# Side-chain substitutions in a minibinder for a plasmid stabilization protein

The starting design was a helical minibinder of 82 residues, modelled against a plasmid stabilization protein from Bacteroidota. All structures and binding effects described here were predicted by computation, not measured.

Target sequence: MGKKIIWSSNALEQLEDIHFYILFESKSIQVADKVVDKIFDSTEILKSKPEIYKLDPKKDNNDGSFRVYFVYDYMISYRITPENIQILRIRHTSRKPKNF

Starting binder: MTERERYLAMLQKIKNEINAKPSLSPEEIRGYVEEAFGIHIEAIKNPEVTSEEKIEIFGRVLELVGLLFARDPEVYLEIFSQ

Modelled complex:
Amino acid sequence: MGKKIIWSSNALEQLEDIHFYILFESKSIQVADKVVDKIFDSTEILKSKPEIYKLDPKKDNNDGSFRVYFVYDYMISYRITPENIQILRIRHTSRKPKNF
Amino acid sequence: MTERERYLAMLQKIKNEINAKPSLSPEEIRGYVEEAFGIHIEAIKNPEVTSEEKIEIFGRVLELVGLLFARDPEVYLEIFSQ
Repeated sequence: MGKKIIWSSNALEQLEDIHFYILFESKSIQVADKVVDKIFDSTEILKSKPEIYKLDPKKDNNDGSFRVYFVYDYMISYRITPENIQILRIRHTSRKPKNF
Repeated sequence: MTERERYLAMLQKIKNEINAKPSLSPEEIRGYVEEAFGIHIEAIKNPEVTSEEKIEIFGRVLELVGLLFARDPEVYLEIFSQ
């Protein structure tokens, strides 16, 4: 029995920004789709092994629930709750904001 | 009709319109891009839409992005480079 993955609105907006940025930089829909799919797929292990990745070192008073990992150059931050795994944010070290 | 069903129906209508047109002008591509991402933003902010449903809707938006990009990659990229 595994926990459900809940994506925050912020994380979903960041995925949209990531998709566009990769599409703009690579000019390849296949590359952009692949990166987003890889990020989606990376969360599956968290359903059964929520504590597999290291604690978020920047979270003060971390009770063991705030954790981070990487897919390519994207850092995924998540939180373990009794009910769910919450995907909080996804960042690239040099990503430009998307302007709409 | 659920909010999930409503958003998916809106995106399907856009897909049908794109597929029915043998060519798209830059203004048409811009309009469809804005509409598709607008639906995405509305869905992710809608409390009646579950997390799984938001992901499903986002996948459909990305499908439309692929169709529009294939029609005119330069116009598509120009829309977001400003």

Binder helix 2 lay along a target helix, with Phe37 and His40 at the target's Glu16, and Ile41 and Ile44 at its Glu13. On helix 3, Ser51 hydrogen-bonded to the backbone of target Trp7, Ile55 and Phe58 met target Phe40, and Phe69 reached target Leu23 and Lys27. Helix 4 laid Tyr76, Leu77 and Phe80 across the target's Phe20, Leu23 and Phe24.

## F69I

The predicted effect of F69I was negative, so the starting design remained the running best. Phe69, on helix 3, had rested against target Leu23 and Lys27, whereas the mutant could not be placed reliably. The shorter, branched isoleucine probably covered that surface less well than a flat ring.

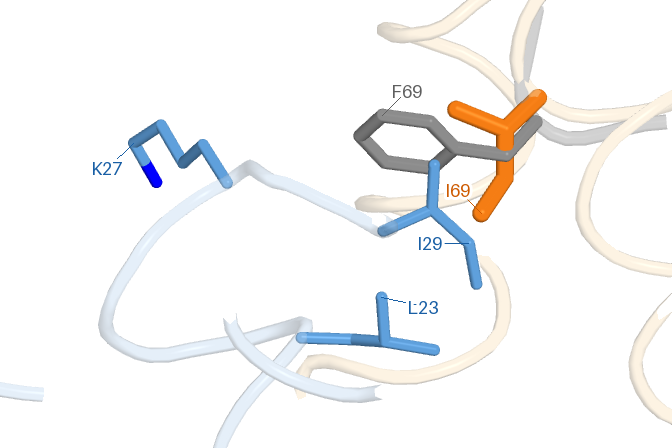
F69I is shown with the old side chain in gray, the new one in orange, and target Leu23, Lys27 and Ile29 in blue. In every panel, a dashed line is a polar contact in that particular model; the text goes by what most predictions agree on, which may be fewer bonds.

## V33H + K45H

By the model, V33H + K45H was far more likely to bind, and it became the running best. On helix 2, Lys45 had only grazed target Glu13, but His45 hydrogen-bonded to it. Neither residue at position 33 held a steady contact. Binder Ile44 lost its backbone hydrogen bond to target Ser9, and Leu77 lost contact with target Leu23. The new bond may have helped, although neither substitution was tested alone.

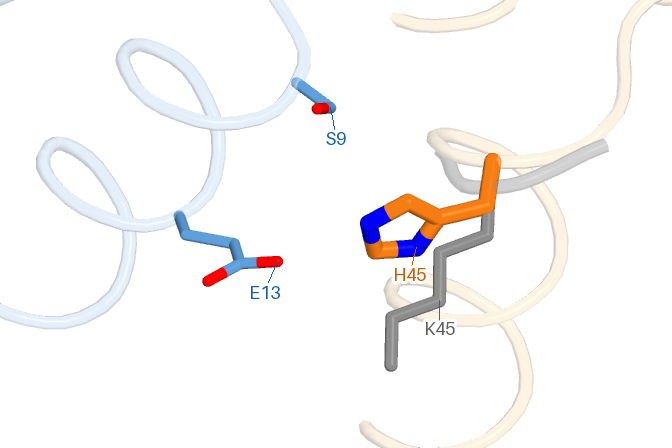
K45H is shown beside target Ser9 and Glu13.

## I55Y + L77F

I55Y + L77F had a strongly negative predicted effect and was dropped. Ile55 had nestled against target Trp7 and Phe40, and Leu77 against target Phe24 and Lys27. Rigid rings may have crowded either site, but the mutant gave no dependable pose in which to check.

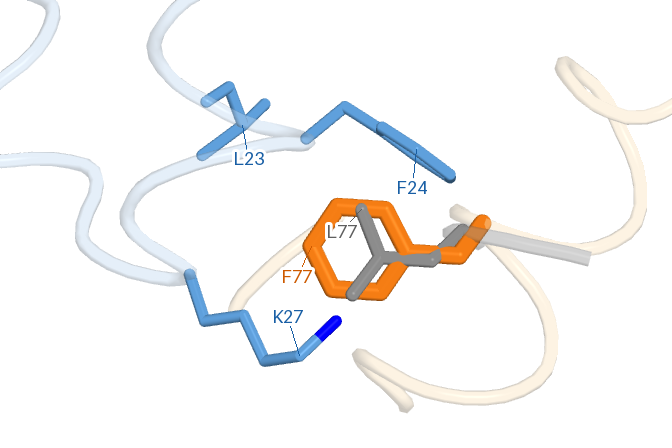
L77F appears with target Leu23, Phe24 and Lys27.

## I44W + I55M

The model made I44W + I55M much less likely to bind than the running best. Ile44 had spanned target Ser9, Leu12 and Glu13, of which Trp44 kept only Leu12. Met55 retained target Trp7 and Phe40 and added Leu12, but binder Phe58 lost target Phe40. The bulky tryptophan or the longer methionine may have disturbed a close fit.

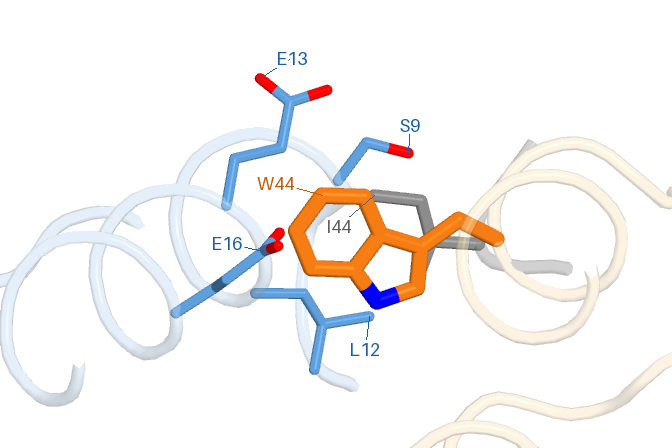
I44W is drawn among target Ser9, Leu12, Glu13 and Glu16.

## I44R + F69E

For I44R + F69E, the predicted effect was large and negative. Charged groups replaced nonpolar ones that had covered target Leu12 and Leu23, respectively, and no reliable pose emerged. Burying a charge means stripping away its water, a plausible cost at both sites.

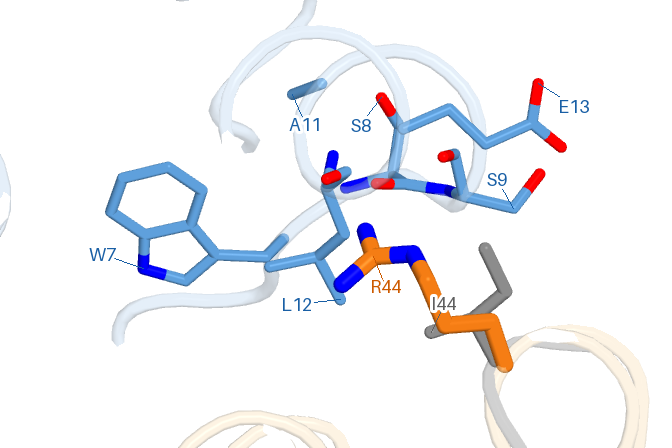
I44R, laid onto the earlier design's pose, is shown near target Ser9, Leu12 and Glu13.

## E52H + F69M

E52H + F69M was far less likely to bind, by the model. Glu52, on helix 3, had lacked a steady target partner, so suspicion fell on removing the Phe69 ring from target Leu23 and Lys27. With the mutant's placement uncertain, His52 could not be cleared.

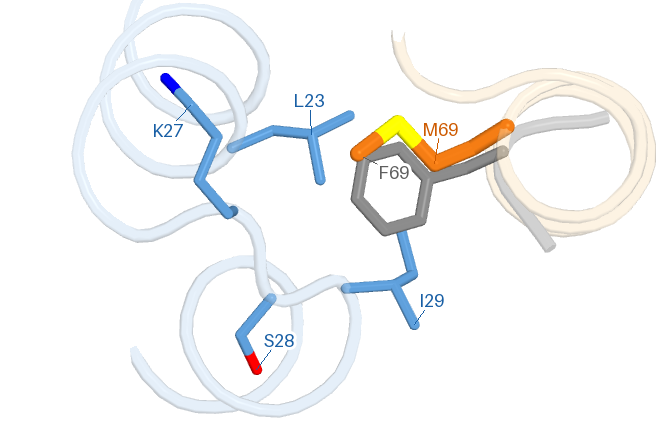
F69M appears beside target Leu23, Lys27, Ser28 and Ile29.

## K54T + F69E

A strongly negative predicted effect followed K54T + F69E. Lys54, on helix 3, had leaned on target Leu12. Threonine is shorter and less suited to helices, while glutamate is a poor stand-in for a ring against target Leu23. Either could have mattered, and the modelled complex was too uncertain to say.

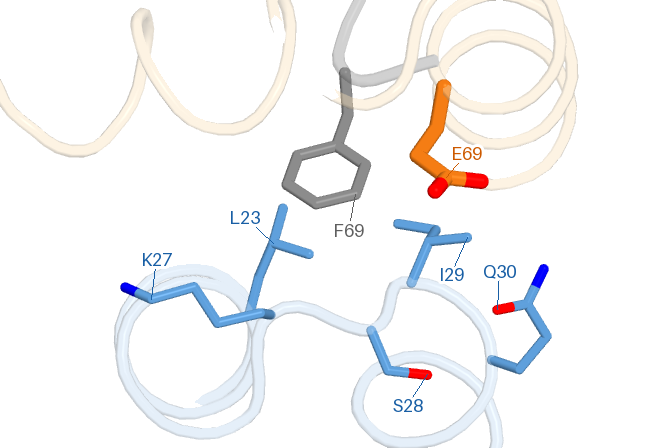
F69E is shown with target Leu23 and Lys27 through Gln30.

## F37Y + I55F

With F37Y + I55F, binding became much less likely in the model. Tyr37 kept the contact with target Glu16. Phe55 stayed on target Phe40 but traded Trp7 for Leu15, and binder Phe58 lost its hold on Phe40. That loss had also accompanied Met55, suggesting that positions 55 and 58 competed for space.

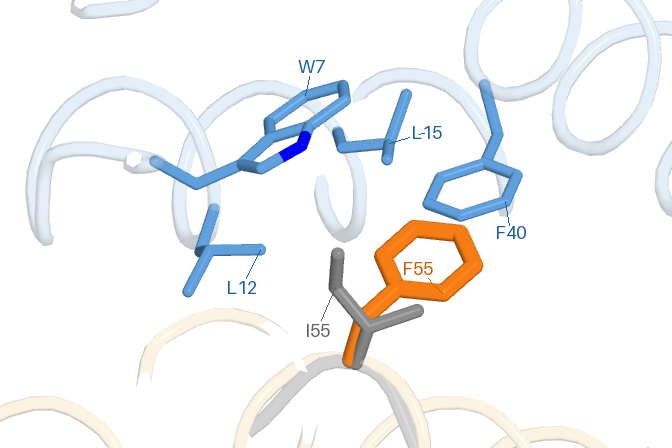
I55F is drawn among target Trp7, Leu12, Leu15 and Phe40.

## L62A + V65N

The predicted effect of L62A + V65N, both on helix 3, was negative. Leu62 had packed against target His19, which alanine hardly reached. Val65 had brushed target His19, Leu23 and Ile29, whereas Asn65 only skimmed Glu16. Binder Phe58 gained target Val36, apparently too little to repay the lost nonpolar surface.

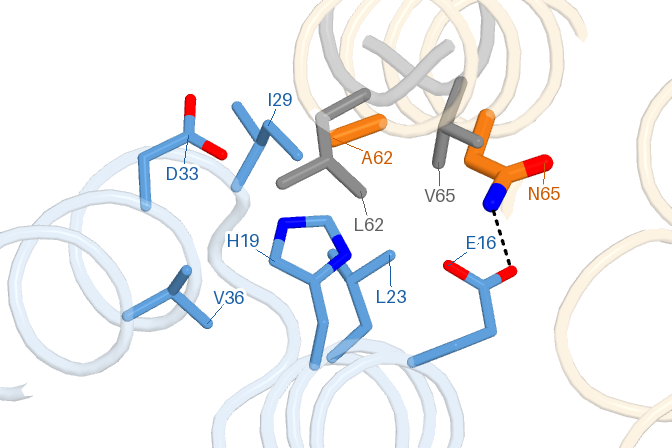
L62A + V65N is shown with target residues including Glu16, His19, Leu23 and Ile29.

## F58N + F80Y

F58N + F80Y left the binder far less likely to bind, by the model. Asn58 hydrogen-bonded to target Glu16 but gave up the ring's packing on Leu15, Glu16 and Phe40. Tyr80 remained on target Phe20, while binder Val65 and Leu77 gained target His19 and Leu23, respectively. Lost hydrophobic contact was a likely cause, though the tyrosine may have contributed.

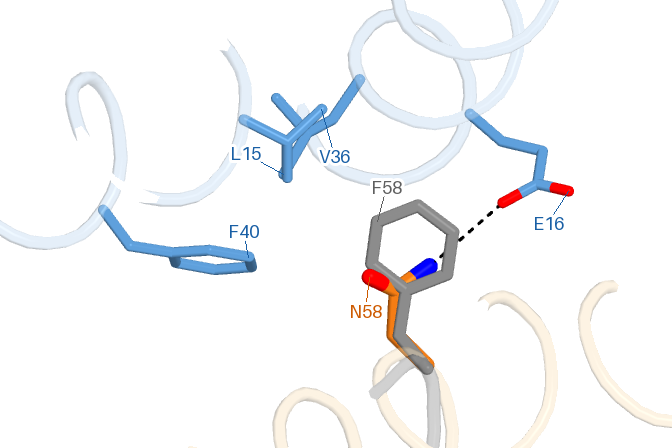
F58N appears with target Leu15, Glu16, Val36 and Phe40.

## E52D + F80I

E52D + F80I had a large positive predicted effect and joined V33H + K45H in the running best. Phe80 had met target Phe20, while Ile80 reached both Phe20 and Leu23. Binder Phe37 also gained target Phe20, and Leu77 regained target Leu23. The smaller side chain may have let helix 4 settle better. Asp52, like Glu52, made no steady contact, but an indirect contribution remained possible.

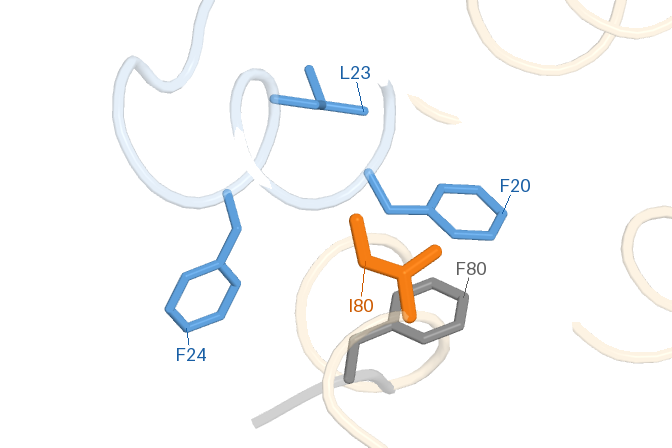
F80I is shown against target Phe20, Leu23 and Phe24.

## V65L + I80Y

Against the new running best, V65L + I80Y was predicted to be much less likely to bind. Leu65 exchanged valine's glancing contacts for a faint one with target Glu16. Tyr80 kept target Phe20 but lost Leu23, and binder His33 and Ser81 lost contacts they had by then made with target Phe20 and Phe24. This was consistent with a ring fitting poorly at position 80.

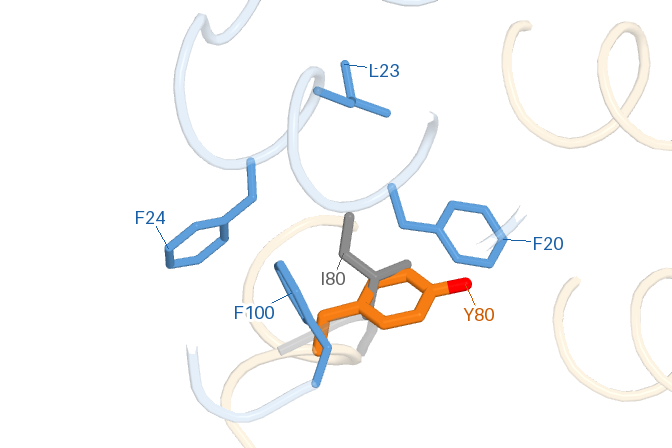
I80Y is drawn with target Phe20, Leu23, Phe24 and Phe100.

## F69H + Y76Q

The predicted effect of F69H + Y76Q was strongly negative. Both original rings had covered target Leu23, and their more polar replacements yielded no trustworthy pose. Histidine and glutamine probably offered that leucine too little hydrophobic surface.

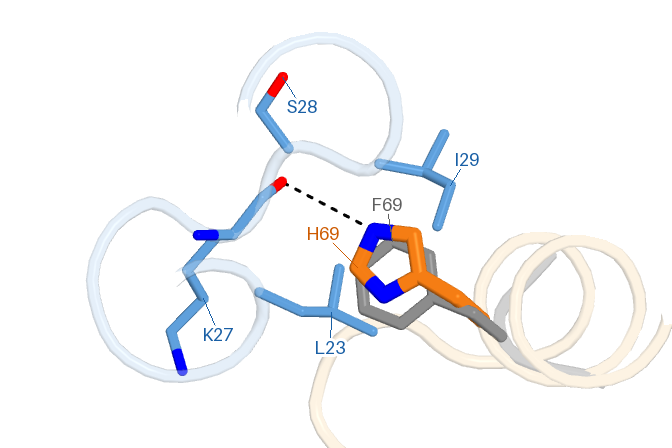
F69H appears near target Leu23, Lys27, Ser28 and Ile29.

## F58Y + F69Y

F58Y + F69Y was roughly neutral in the model and was not carried forward. Tyr58 preserved the packing on target Leu15, Glu16 and Phe40. Tyr69 kept target Leu23, added Ile29, and hydrogen-bonded to the backbone of Lys27, while binder Ile44 lost target Ser9. Retaining both six-membered rings seemed to preserve the fit, with no net gain from the hydroxyls.

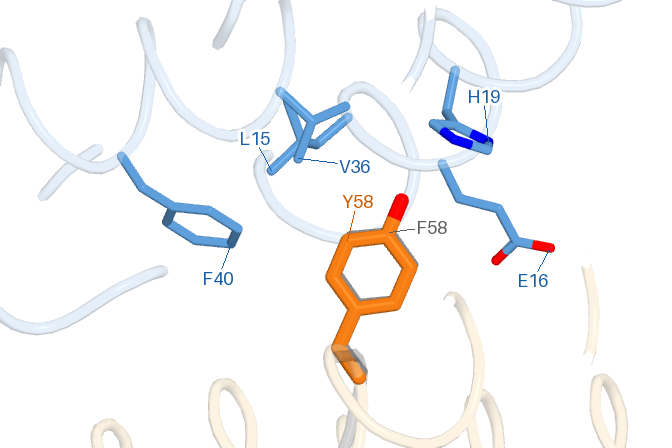
F58Y is shown among target Leu15, Glu16, His19, Val36 and Phe40.

## F37H

F37H made binding more likely, by the model, and entered the running best. Phe37 had lain against target Glu16 and Phe20. His37 gave up Phe20 but both packed against Glu16 and hydrogen-bonded to it. Binder His40 shifted its hydrogen bond from Glu16 to the backbone of target Leu12, also packing there, and Val65 gained target His19. A ring able to donate a hydrogen bond plausibly suited the carboxylate better.

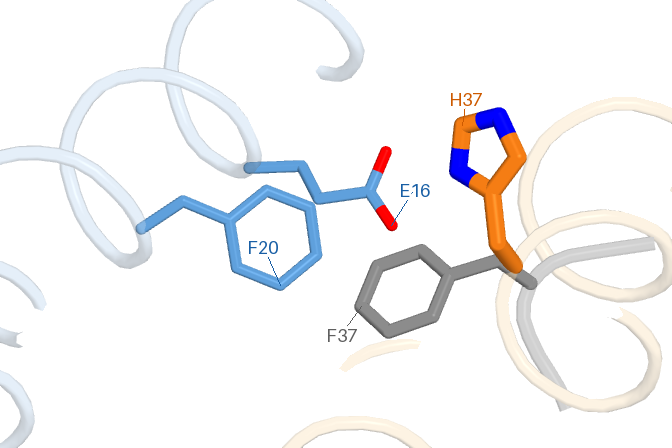
F37H is drawn beside target Glu16 and Phe20.

## H40E + G66Y

For H40E + G66Y, the predicted effect was sharply negative. Glu40 still touched target Leu12 but lost the backbone hydrogen bond and brought a negative charge close to target Glu16. On helix 3, Gly66 had scarcely met target Ile29, whereas Tyr66 hydrogen-bonded to target His19 and contacted His19, Phe20 and Leu23. The binder sat differently, perhaps because of charge repulsion, the added bulk, or both.

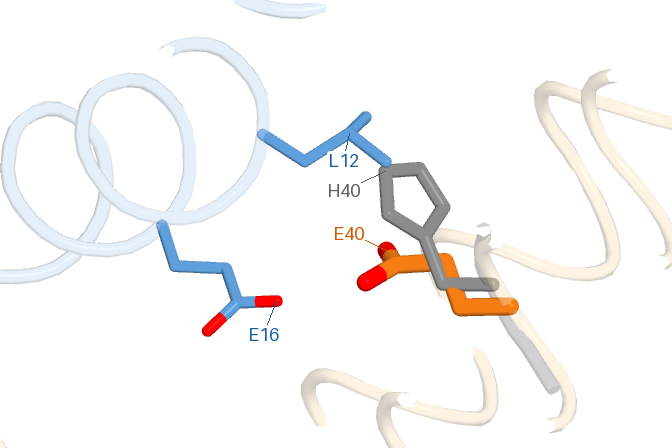
H40E is shown near target Leu12 and Glu16, with the old binder laid onto the new pose.

## H40F + F58L

H40F + F58L left predicted binding essentially unchanged, and the running best stood. Phe40 of the binder packed on target Leu12 and Glu16 without histidine's hydrogen bond. Leu58 kept target Leu15 but lost Glu16 and Phe40, while binder Ile55 gained target Leu12. The contacts did not clearly explain why these losses were tolerated.

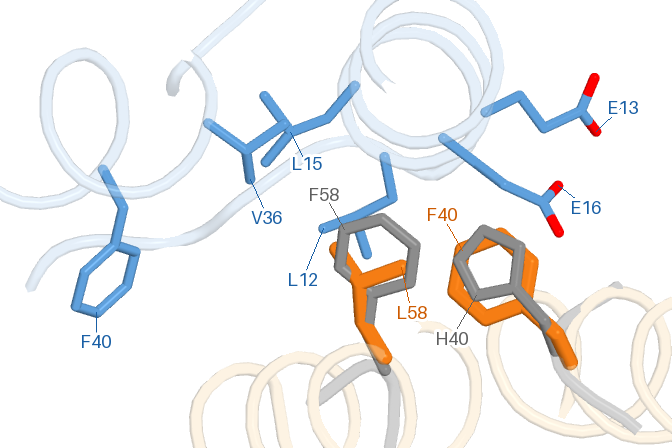
H40F + F58L appears with target residues including Leu12, Leu15, Glu16 and Phe40.

## The resulting design

The best design overall carried V33H + F37H + K45H + E52D + F80I. By the model, it was far more likely to bind than the start, and its interface was predicted with confidence.

Final binder: MTERERYLAMLQKIKNEINAKPSLSPEEIRGYHEEAHGIHIEAIHNPEVTSDEKIEIFGRVLELVGLLFARDPEVYLEIISQ

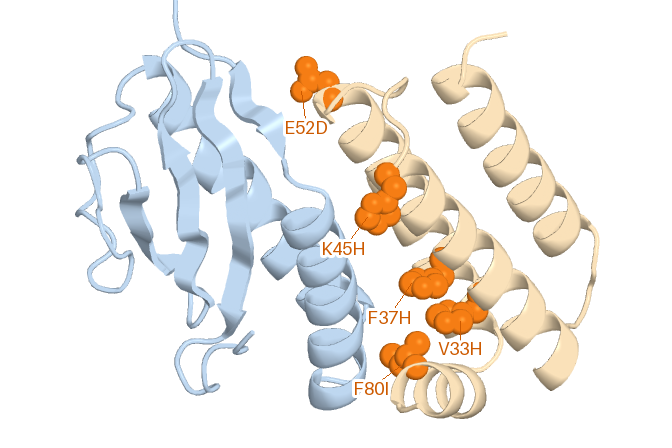
The whole complex is shown with the target in pale blue, the binder in pale orange, and side chains that differ from the start as orange spheres.

## What the target asked of a binder

Along helix 2, the predictions favored histidine at position 37 as a partner for target Glu16, histidine or possibly phenylalanine at 40, and isoleucine at 44 against target Leu12. Histidines at 33 and 45 were favored as a pair. They finally rested on target Phe20 and Ser9, so the earlier hydrogen bond to Glu13 was not a constant feature.

Elsewhere, the predictions favored closely fitted hydrophobic side chains: isoleucine at 55 against target Trp7 and Phe40, phenylalanine at 58 (with tyrosine or leucine tolerated in pairs), and Leu62 and Val65 over target His19. The patch around target Phe20, Leu23 and Phe24 was best served by phenylalanine or tyrosine at 69, together with Tyr76, Leu77 and Ile80.

The predictions disfavored extra bulk at 44 or 55, tyrosine at 80, an acid facing target Glu16, and small polar or charged residues at the hydrophobic positions. Most of those warnings came from paired substitutions, and only the cost of exchanging the ring at 69 for isoleucine was seen in isolation.